# Designing a nanobody against a Planococcaceae DUF4279 domain-containing protein

Target sequence: MSSCTNIYCSLNFVSNEVVDLKEFRKDFQLYERLTWVKGDLQFPEYETSTRLESRITIRSEISENNDGESIINAFFEDLLQKKERLLQLKEIYSGEIFFEIIINLESDDSPIVRLQSPHLAFLTELDATLDSYVYDYKERA

Starting nanobody, numbered sequentially like the target: QVQLQESGGGLVQAGGSLRLSCAASGNLPRFDTMGWYRQAPGKEREFVAAINYRGDTNYADSVKGRFTISRDNAKNTVYLQMNSLKPEDTAVYYCASYDPPYWGQGTQVTVSS

Structure prediction before any mutation:
């Protein structure tokens, strides 16, 4: 009956340059709904609604319960295997990388976000920031 | 889900200033890019200014040097400082978020000669 708290995360690559999305699709499964190239129109009826930057989003699986640690670990381990490619693309496009962790609260759960030492080192090597967002869908407080 | 609320419109004499605000609803995602558009009577809605989460900005040529867009990411609020207003700036001004894509209801700005 009640929904479960779920957790997912994403890597977000942002550049002030026009990027070739094929270079990203070679090695990554893109989350296309949050992926665009600088100059793309956001509102088709307004020719001046151009995107100011390119953004590439890679998203994890979504947890079905309060098991975010497993999802986060798997996501970081997969991306860590592709670290050299991420660094290369960052150099080519002068990219900025930030990670997001999304928590959709559906109950009185107390989810834990835990990063392991190799994943923290990975963030540092990418010169990346980490943002966490909690969306509270609980009806009663 | 998301509601954008403009404020700060009104009547002002030519040469005057107004500051528009656009606040997004509370527990909602960070907006990557937000912007201002305007529509004068009998004209198509046109771009005024935009700002992304990093603070990069773009302006329509007609407002460069007179208008300044800024944002307060902690409050999910974007501002438009409008200086040296001209009668041709008279319009309904709309706030827009790009991601997710929402529009405000608009606020009237009227510049008298």
């Amino acid at each position: 009956m009640s929904s479960c708290t779920n957790i997912y995360c994403s890597l977000n690559f942002v550049s002030n340059e026009v990027v070739d999305l094929k270079e990203f699709r070679k090695d990554f499964q893109l989350y296309e709904r949050l992926t665009w190239v600088k100059g793309d129109l956001q509102f088709p009826e307004y020719e001046t609604s151009t995107r100011l930057e390119s953004r590439i989003t890679i998203r994890s699986e979504i947890s079905e319960n309060n098991d975010g640690e497993s999802i986060i670990n798997a996501f970081f381990e997969d991306l860590l295997q592709k670290k050299e490619r991420l660094l290369q693309l960052k150099e080519i496009y002068s990219g900025e990388i930030f990670f997001e962790i999304i928590i959709n609260l559906e109950s009185d759960d107390s989810p834990i976000v835990r990063l392991q030492s190799p994943h923290l080192a990975f963030l540092t090597e990418l010169d990346a920031t980490l943002d966490s967002y909690v969306y509270d869908y609980k009806e009663r407080a | 889900q998301v509601q954008l609320q403009e404020s700060g419109g009104g009547l002002v004499q030519a040469g005057g200033s107004l500051r528009l605000s656009c606040a997004a609803s509370g527990n909602l995602p960070r907006f990557d890019t937000m912007g201002w558009y305007r529509q004068a009577p009998g004209k198509e809605r046109e771009f005024v200014a935009a700002i992304n989460y990093r603070g990069d900005t773009n302006y329509a040529d007609s407002v460069k040097g007179r208008f300044t867009i800024s944002r307060d990411n902690a409050k999910n609020t974007v501002y438009l400082q409008m200086n040296s207003l001209k009668p041709e700036d008279t319009a309904v001004y709309y706030c827009a978020s790009y991601d997710p894509p929402y529009w405000g209801q608009g606020t009237q700005v009227t510049v008298s000669s």

All structures and binding effects described here are computed, not measured.

## CDR2 and CDR3

Could the binder mutations D56Q/Y98L weaken the interaction with the target?

Prediction: Unlikely; it should stay similar, and the starting design remains the parent. In CDR2, D56 only grazes target N16 and L52, whereas Q56 hydrogen-bonds to N16. In CDR3, L98 lies against target Q42 and F43 as Y98 does, but lacks its backbone hydrogen bond to Q42. The gain and loss may cancel, or both may matter little.

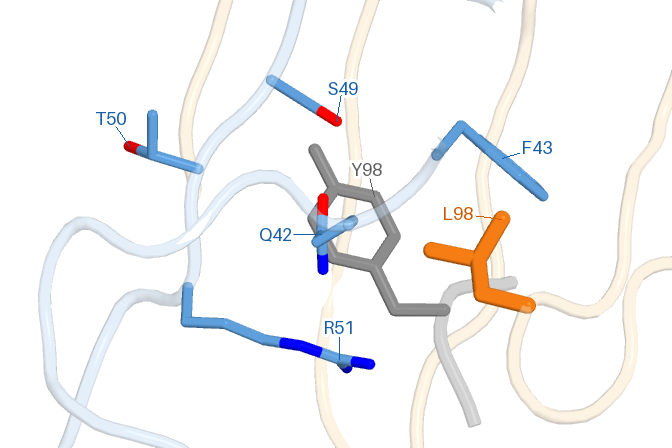
Y98L near target Q42, F43 and R51, with the old side chain gray, the new one orange and target residues blue. These views use one predicted model apiece and draw its polar contacts as dashes; the text counts only contacts that most of the models share.

Is the Y53W/Y98L design likely to gain or lose affinity?

Prediction: Likely neither; affinity probably holds, and the parent is unchanged. In CDR2, W53 rests on target V14 just as Y53 does, so the larger ring finds no new partner. L98 keeps the contacts with target Q42 and F43, this time including the backbone hydrogen bond. Position 98 seems not to need an aromatic ring.

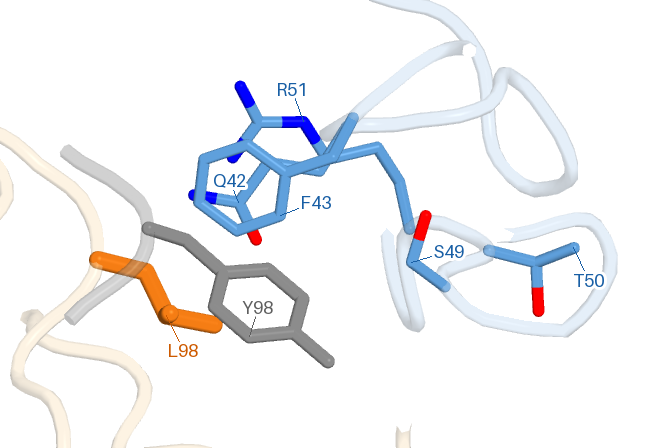
Y98L beside target Q42, F43 and R51.

Is the Y98L/P100Y design a weaker or stronger partner for the target?

Prediction: Much stronger, it appears, and it becomes the parent. L98 again preserves the contacts with target Q42 and F43. In CDR3, P100 has no stable partner, and Y100 only brushes target R33. Elsewhere, binder Y53 gains a hydrogen bond to target E96, and binder D99 a salt bridge to target R55.

Since both earlier designs with Y98L are neutral, P100Y is the likelier cause. Its own contact explains little, but replacing a rigid proline may let the loop settle more favorably.

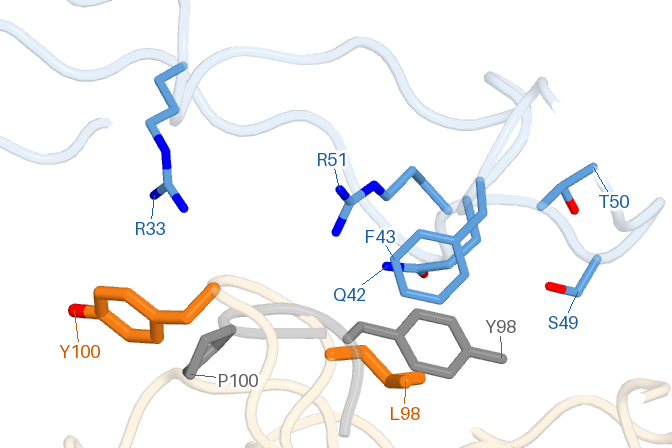
Y98L/P100Y with target R33, Q42, F43 and R51.

Could A50Y/L98F weaken the interaction?

Prediction: Yes, it likely weakens it, so the parent stays. In CDR2, A50 hardly reaches target L52, while Y50 lies against target S49 and hydrogen-bonds to the T50 backbone. F98 in the binder keeps the contacts of L98.

Although the binder's N-terminus picks up target Y135 and Y137, framework residues Y37 and F47 lose target S49, and binder N52 loses its packing against target L52. The bulky Y50 may displace its neighbors from this target loop.

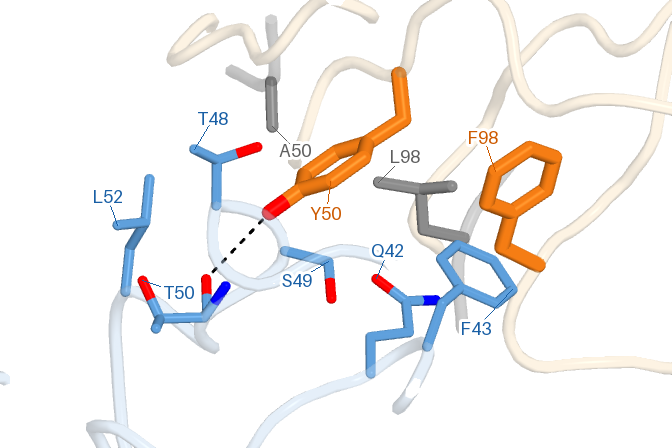
A50Y/L98F with target Q42, F43, S49, T50 and L52.

## CDR1 and the neighboring loops

Would R30S/Y53R be expected to gain or lose affinity?

Prediction: It is likely to gain affinity, and it becomes the parent. In CDR1, R30 forms a salt bridge with target D131 and hydrogen bonds with T129 and Y133; S30 only skims D131 and Y133. In CDR2, R53 replaces tyrosine's hydrogen bond to target E96 with a salt bridge, keeping contact with target F98 but not V14.

Arginine plausibly suits this spot by offering both a positive charge and a long stem for packing. Binder N27 also gains target Y135, and binder F31 gains target N12 and R55, so either mutation could be responsible.

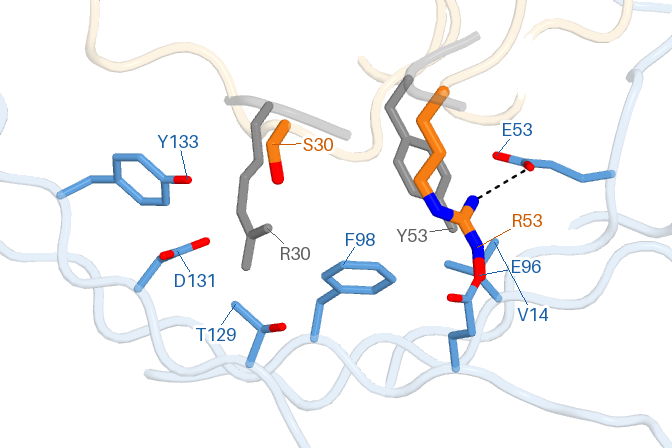
R30S/Y53R with target E96, F98, D131 and Y133.

Does F31W/N52W make a weaker or stronger partner?

Prediction: Far weaker, it appears, and the parent is kept. Binder F31 nestles among target N12, R55, F98 and E100, but W31 leaves that site and merely grazes target Y137. In CDR2, W52 meets target V14 and E53 without N52's hydrogen bond to E53 or its contact with target L52. The nanobody docks differently, suggesting that the original arrangement cannot accommodate one or both tryptophans.

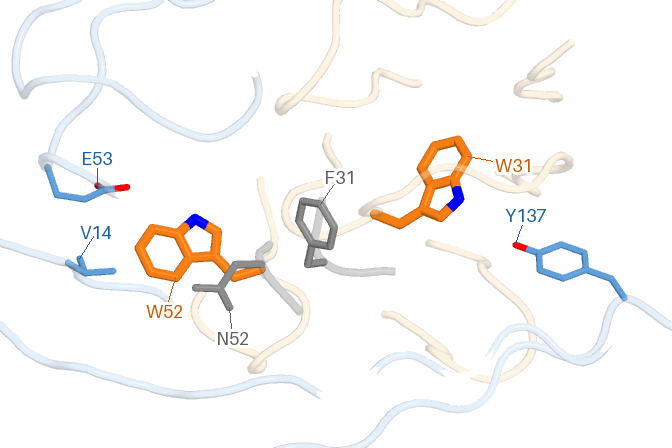
F31W/N52W with target V14, E53 and Y137, the old binder laid onto the new pose.

Could F31V/P101L weaken the interaction?

Prediction: Unlikely; it should strengthen it, and this design becomes the parent. V31 gives up target N12 and E100, keeps R55 and F98, and adds V14 and a backbone hydrogen bond to R55. In CDR3, L101 rests on target F43 as proline does. Binder S30 now hydrogen-bonds to target D131 and Y133.

The smaller valine may let CDR1 sit closer to the target's strands, though P101L could also contribute. The predicted gain comes despite some lost contacts, including binder D32's salt bridge to target R55, and despite binder D99 approaching the similarly charged target E53.

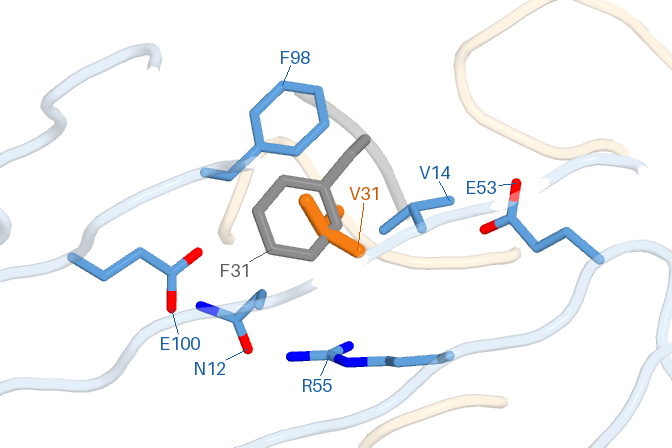
F31V among target V14, R55 and F98.

Is T33Y/D56S likely to gain or lose affinity?

Prediction: It is likely to lose a great deal, and the parent stands. Both original residues make only glancing contact, CDR1's T33 with target L52 and E53, and CDR2's D56 with target N16 and L52. The new design has no reliably modelled placement, so its contacts cannot explain the loss. Tyrosine may simply be too large for position 33.

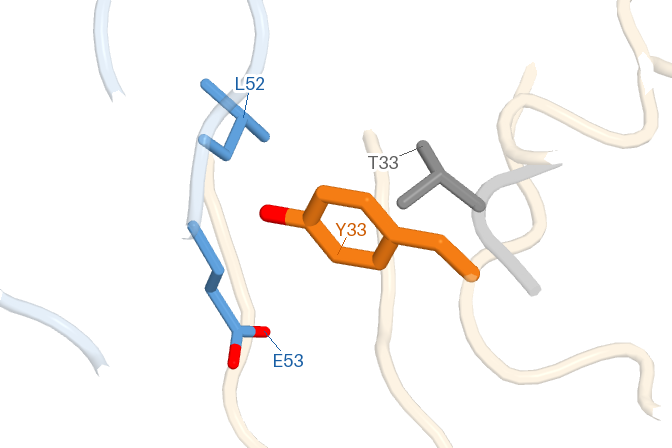
T33Y beside target L52 and E53.

Is P29S/V31F a weaker or stronger partner?

Prediction: Weaker, it appears, so neither mutation is kept. In CDR1, S29 trades proline's contact with target Y133 for a hydrogen bond to target E100, which binder Y100 also now bonds to. The restored F31 touches target F98 but lacks valine's contacts with V14 and R55. The new polar contacts apparently do not repay the lost packing and backbone bond.

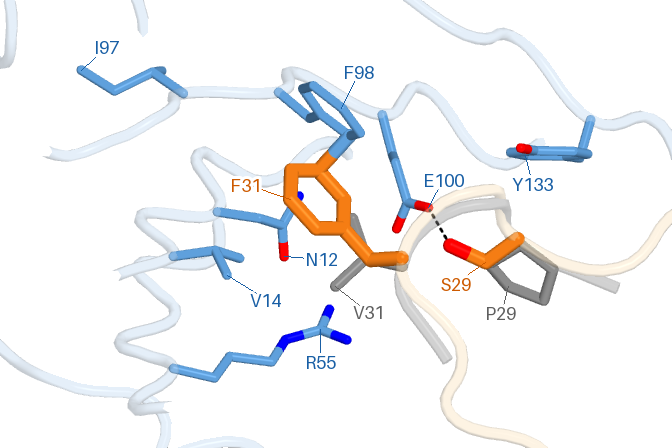
P29S/V31F with target V14, R55, F98, E100 and Y133.

## CDR3

Could Y100P/L101K weaken the interaction?

Prediction: Yes, it likely weakens it greatly, and the parent stays. In the parent, Y100 lies against target L34 and hydrogen-bonds to target R55; proline does neither. K101 still contacts target F43, as leucine does. Binder V31 also loses its backbone bond to R55, and binder D56 comes near the negatively charged target E53 in place of D99. Losing tyrosine is a plausible cause, although lysine's charge may add a cost.

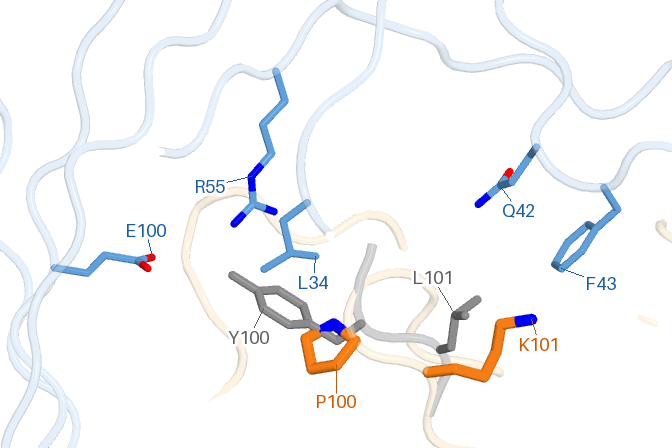
Y100P/L101K with target L34, F43 and R55.

Should L98R/Y100I gain or lose affinity?

Prediction: It is likely to lose heavily, leaving the parent in place. R98 keeps leucine's contacts with target Q42 and adds hydrogen bonds to Q42 and the S49 backbone, but drops a backbone bond to R51. I100 finds no lasting partner.

Binder D32 regains its salt bridge to target R55, yet binder Y100's hydrogen bond and V31's backbone bond to R55 are gone. Isoleucine is hydrophobic but lacks tyrosine's reach and hydroxyl, which may explain the loss.

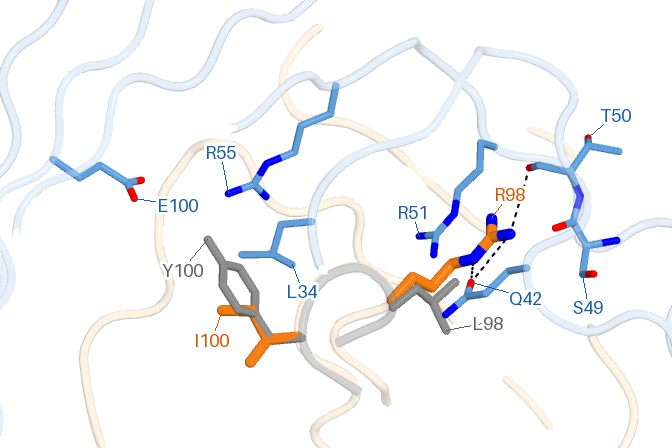
L98R/Y100I with target L34, Q42, S49 and R55.

## Across the three loops

Is N52L/D56N a weaker or stronger partner?

Prediction: Much weaker, it appears, and the parent is retained. In CDR2, leucine keeps N52's packing against target L52 and E53 but cannot supply its hydrogen bond to E53. N56 loses even aspartate's light contacts. The nanobody shifts, and binder Q1, N27 and S30 lose contacts with target Y137, Y135 and D131, respectively. N52's polar group may help position the whole binder, though D56N is not tested alone.

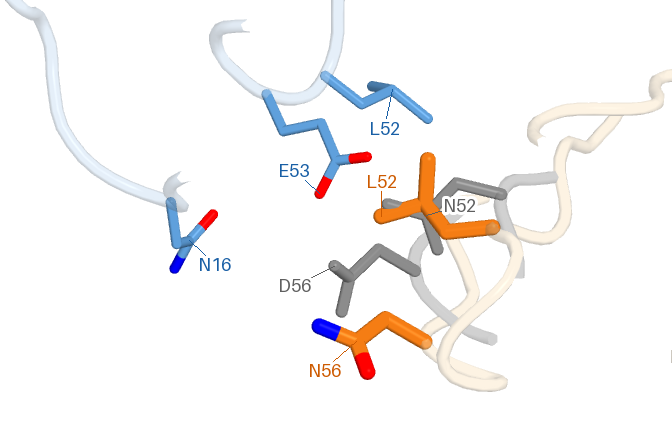
N52L/D56N near target N16, L52 and E53.

Could V31P/Y100N weaken the interaction?

Prediction: Yes, it likely weakens it sharply, so the parent carries on. P31 loses valine's contacts with target V14, R55 and F98; proline also has no backbone NH to donate. N100 makes a backbone hydrogen bond to target R33 in place of tyrosine's contacts with L34 and R55. The binder shifts and CDR1 finds other contacts, which apparently cannot compensate.

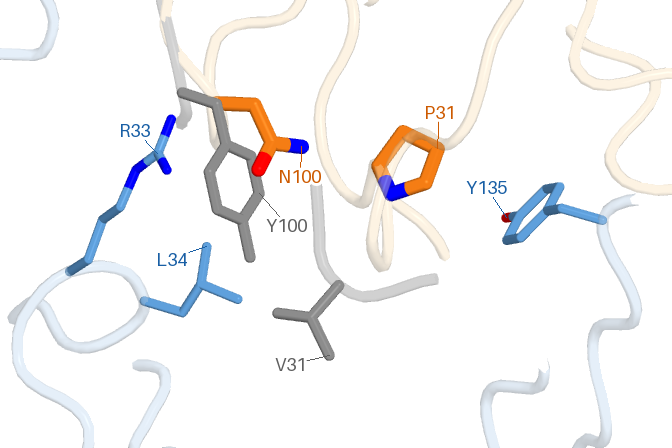
V31P/Y100N with target R33, L34 and Y135, the old binder laid onto the new pose.

Is N27L/P29I likely to gain or lose affinity?

Prediction: It is likely to lose substantially, and the parent is unchanged. In CDR1, N27 rests on target Y133 and makes a backbone hydrogen bond to Y135, whereas L27 only brushes them. I29 loses proline's contact with Y133. Binder L28 moves onto that ring, but S30's hydrogen bonds to target D131 and Y133 disappear. Loop shape seems to matter more here than added hydrophobicity.

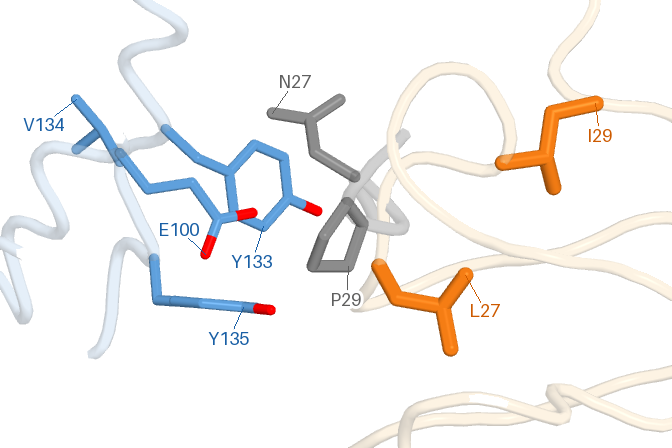
N27L/P29I beside target Y133, V134 and Y135.

Does V31R/Y100I make a weaker or stronger partner?

Prediction: Weaker, it appears, and the parent stays. R31 keeps target F98 and adds salt bridges to E96 and D131 and a hydrogen bond to T129, but gives up V14 and R55. I100 again has no stable contact. Binder S30 loses its hydrogen bonds, and binder R53 loses target F98. The new salt bridges may offset part of the cost, but arginine's effect cannot be separated from that of Y100I.

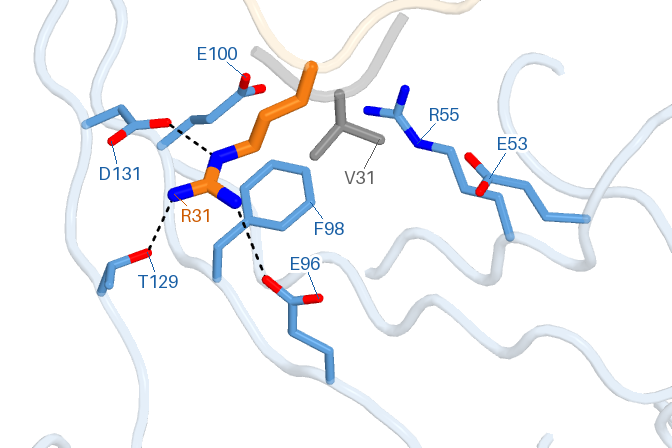
V31R with target E96, F98, T129 and D131.

Could P29A/Y100I weaken the interaction?

Prediction: Yes, it likely weakens it severely, and the mutations are dropped. They remove the proline that meets target Y133 and the tyrosine that meets target L34 and R55. No dependable binding arrangement emerges, so new contacts cannot be assigned. The result fits the other losses involving these positions without showing which matters more.

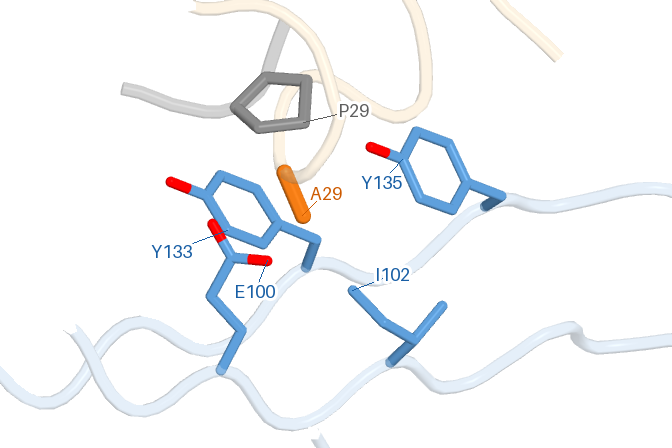
P29A near target E100, Y133 and Y135, the variant laid onto the parent's pose.

## What the target wants from a binder

The best design carries R30S/F31V/Y53R/Y98L/P100Y/P101L. Its interface is confidently modelled, and it is predicted to bind far more strongly than the starting nanobody.

Final sequence: QVQLQESGGGLVQAGGSLRLSCAASGNLPSVDTMGWYRQAPGKEREFVAAINRRGDTNYADSVKGRFTISRDNAKNTVYLQMNSLKPEDTAVYYCASLDYLYWGQGTQVTVSS

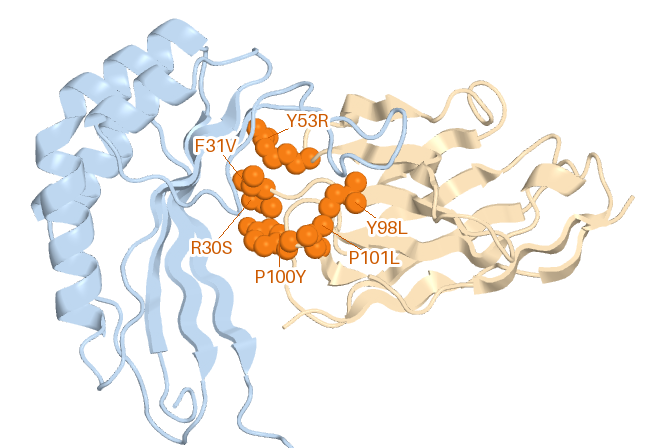
The final complex, with the target pale blue, the binder pale orange and side chains that differ from the start shown as orange spheres.

In CDR1, the predictions favor N27, P29 and a small polar S30 along the target strand bearing D131, Y133 and Y135, with a compact hydrophobic V31 against target V14, R55 and F98. In CDR2, they favor a hydrogen-bonding N52 and positively charged R53 and R54 facing target E53 and E96.

In CDR3, they favor tyrosine at 100, reaching target L34 and R55, beside an acidic D99 that pairs with target R51 and R55. Leucine serves at 98 and 101, against target Q42 and F43 respectively. Framework residues Y37, R45, F47 and W103, never varied, cover the target loop from F43 to S49.

Because the mutations come in pairs, individual effects remain inferences. Still, the predictions argue against large rings at binder positions 31, 33, 50 and 52, against replacing P29, N52 or Y100, and against adding hydrogen bonds or salt bridges at the expense of existing packing and backbone contacts.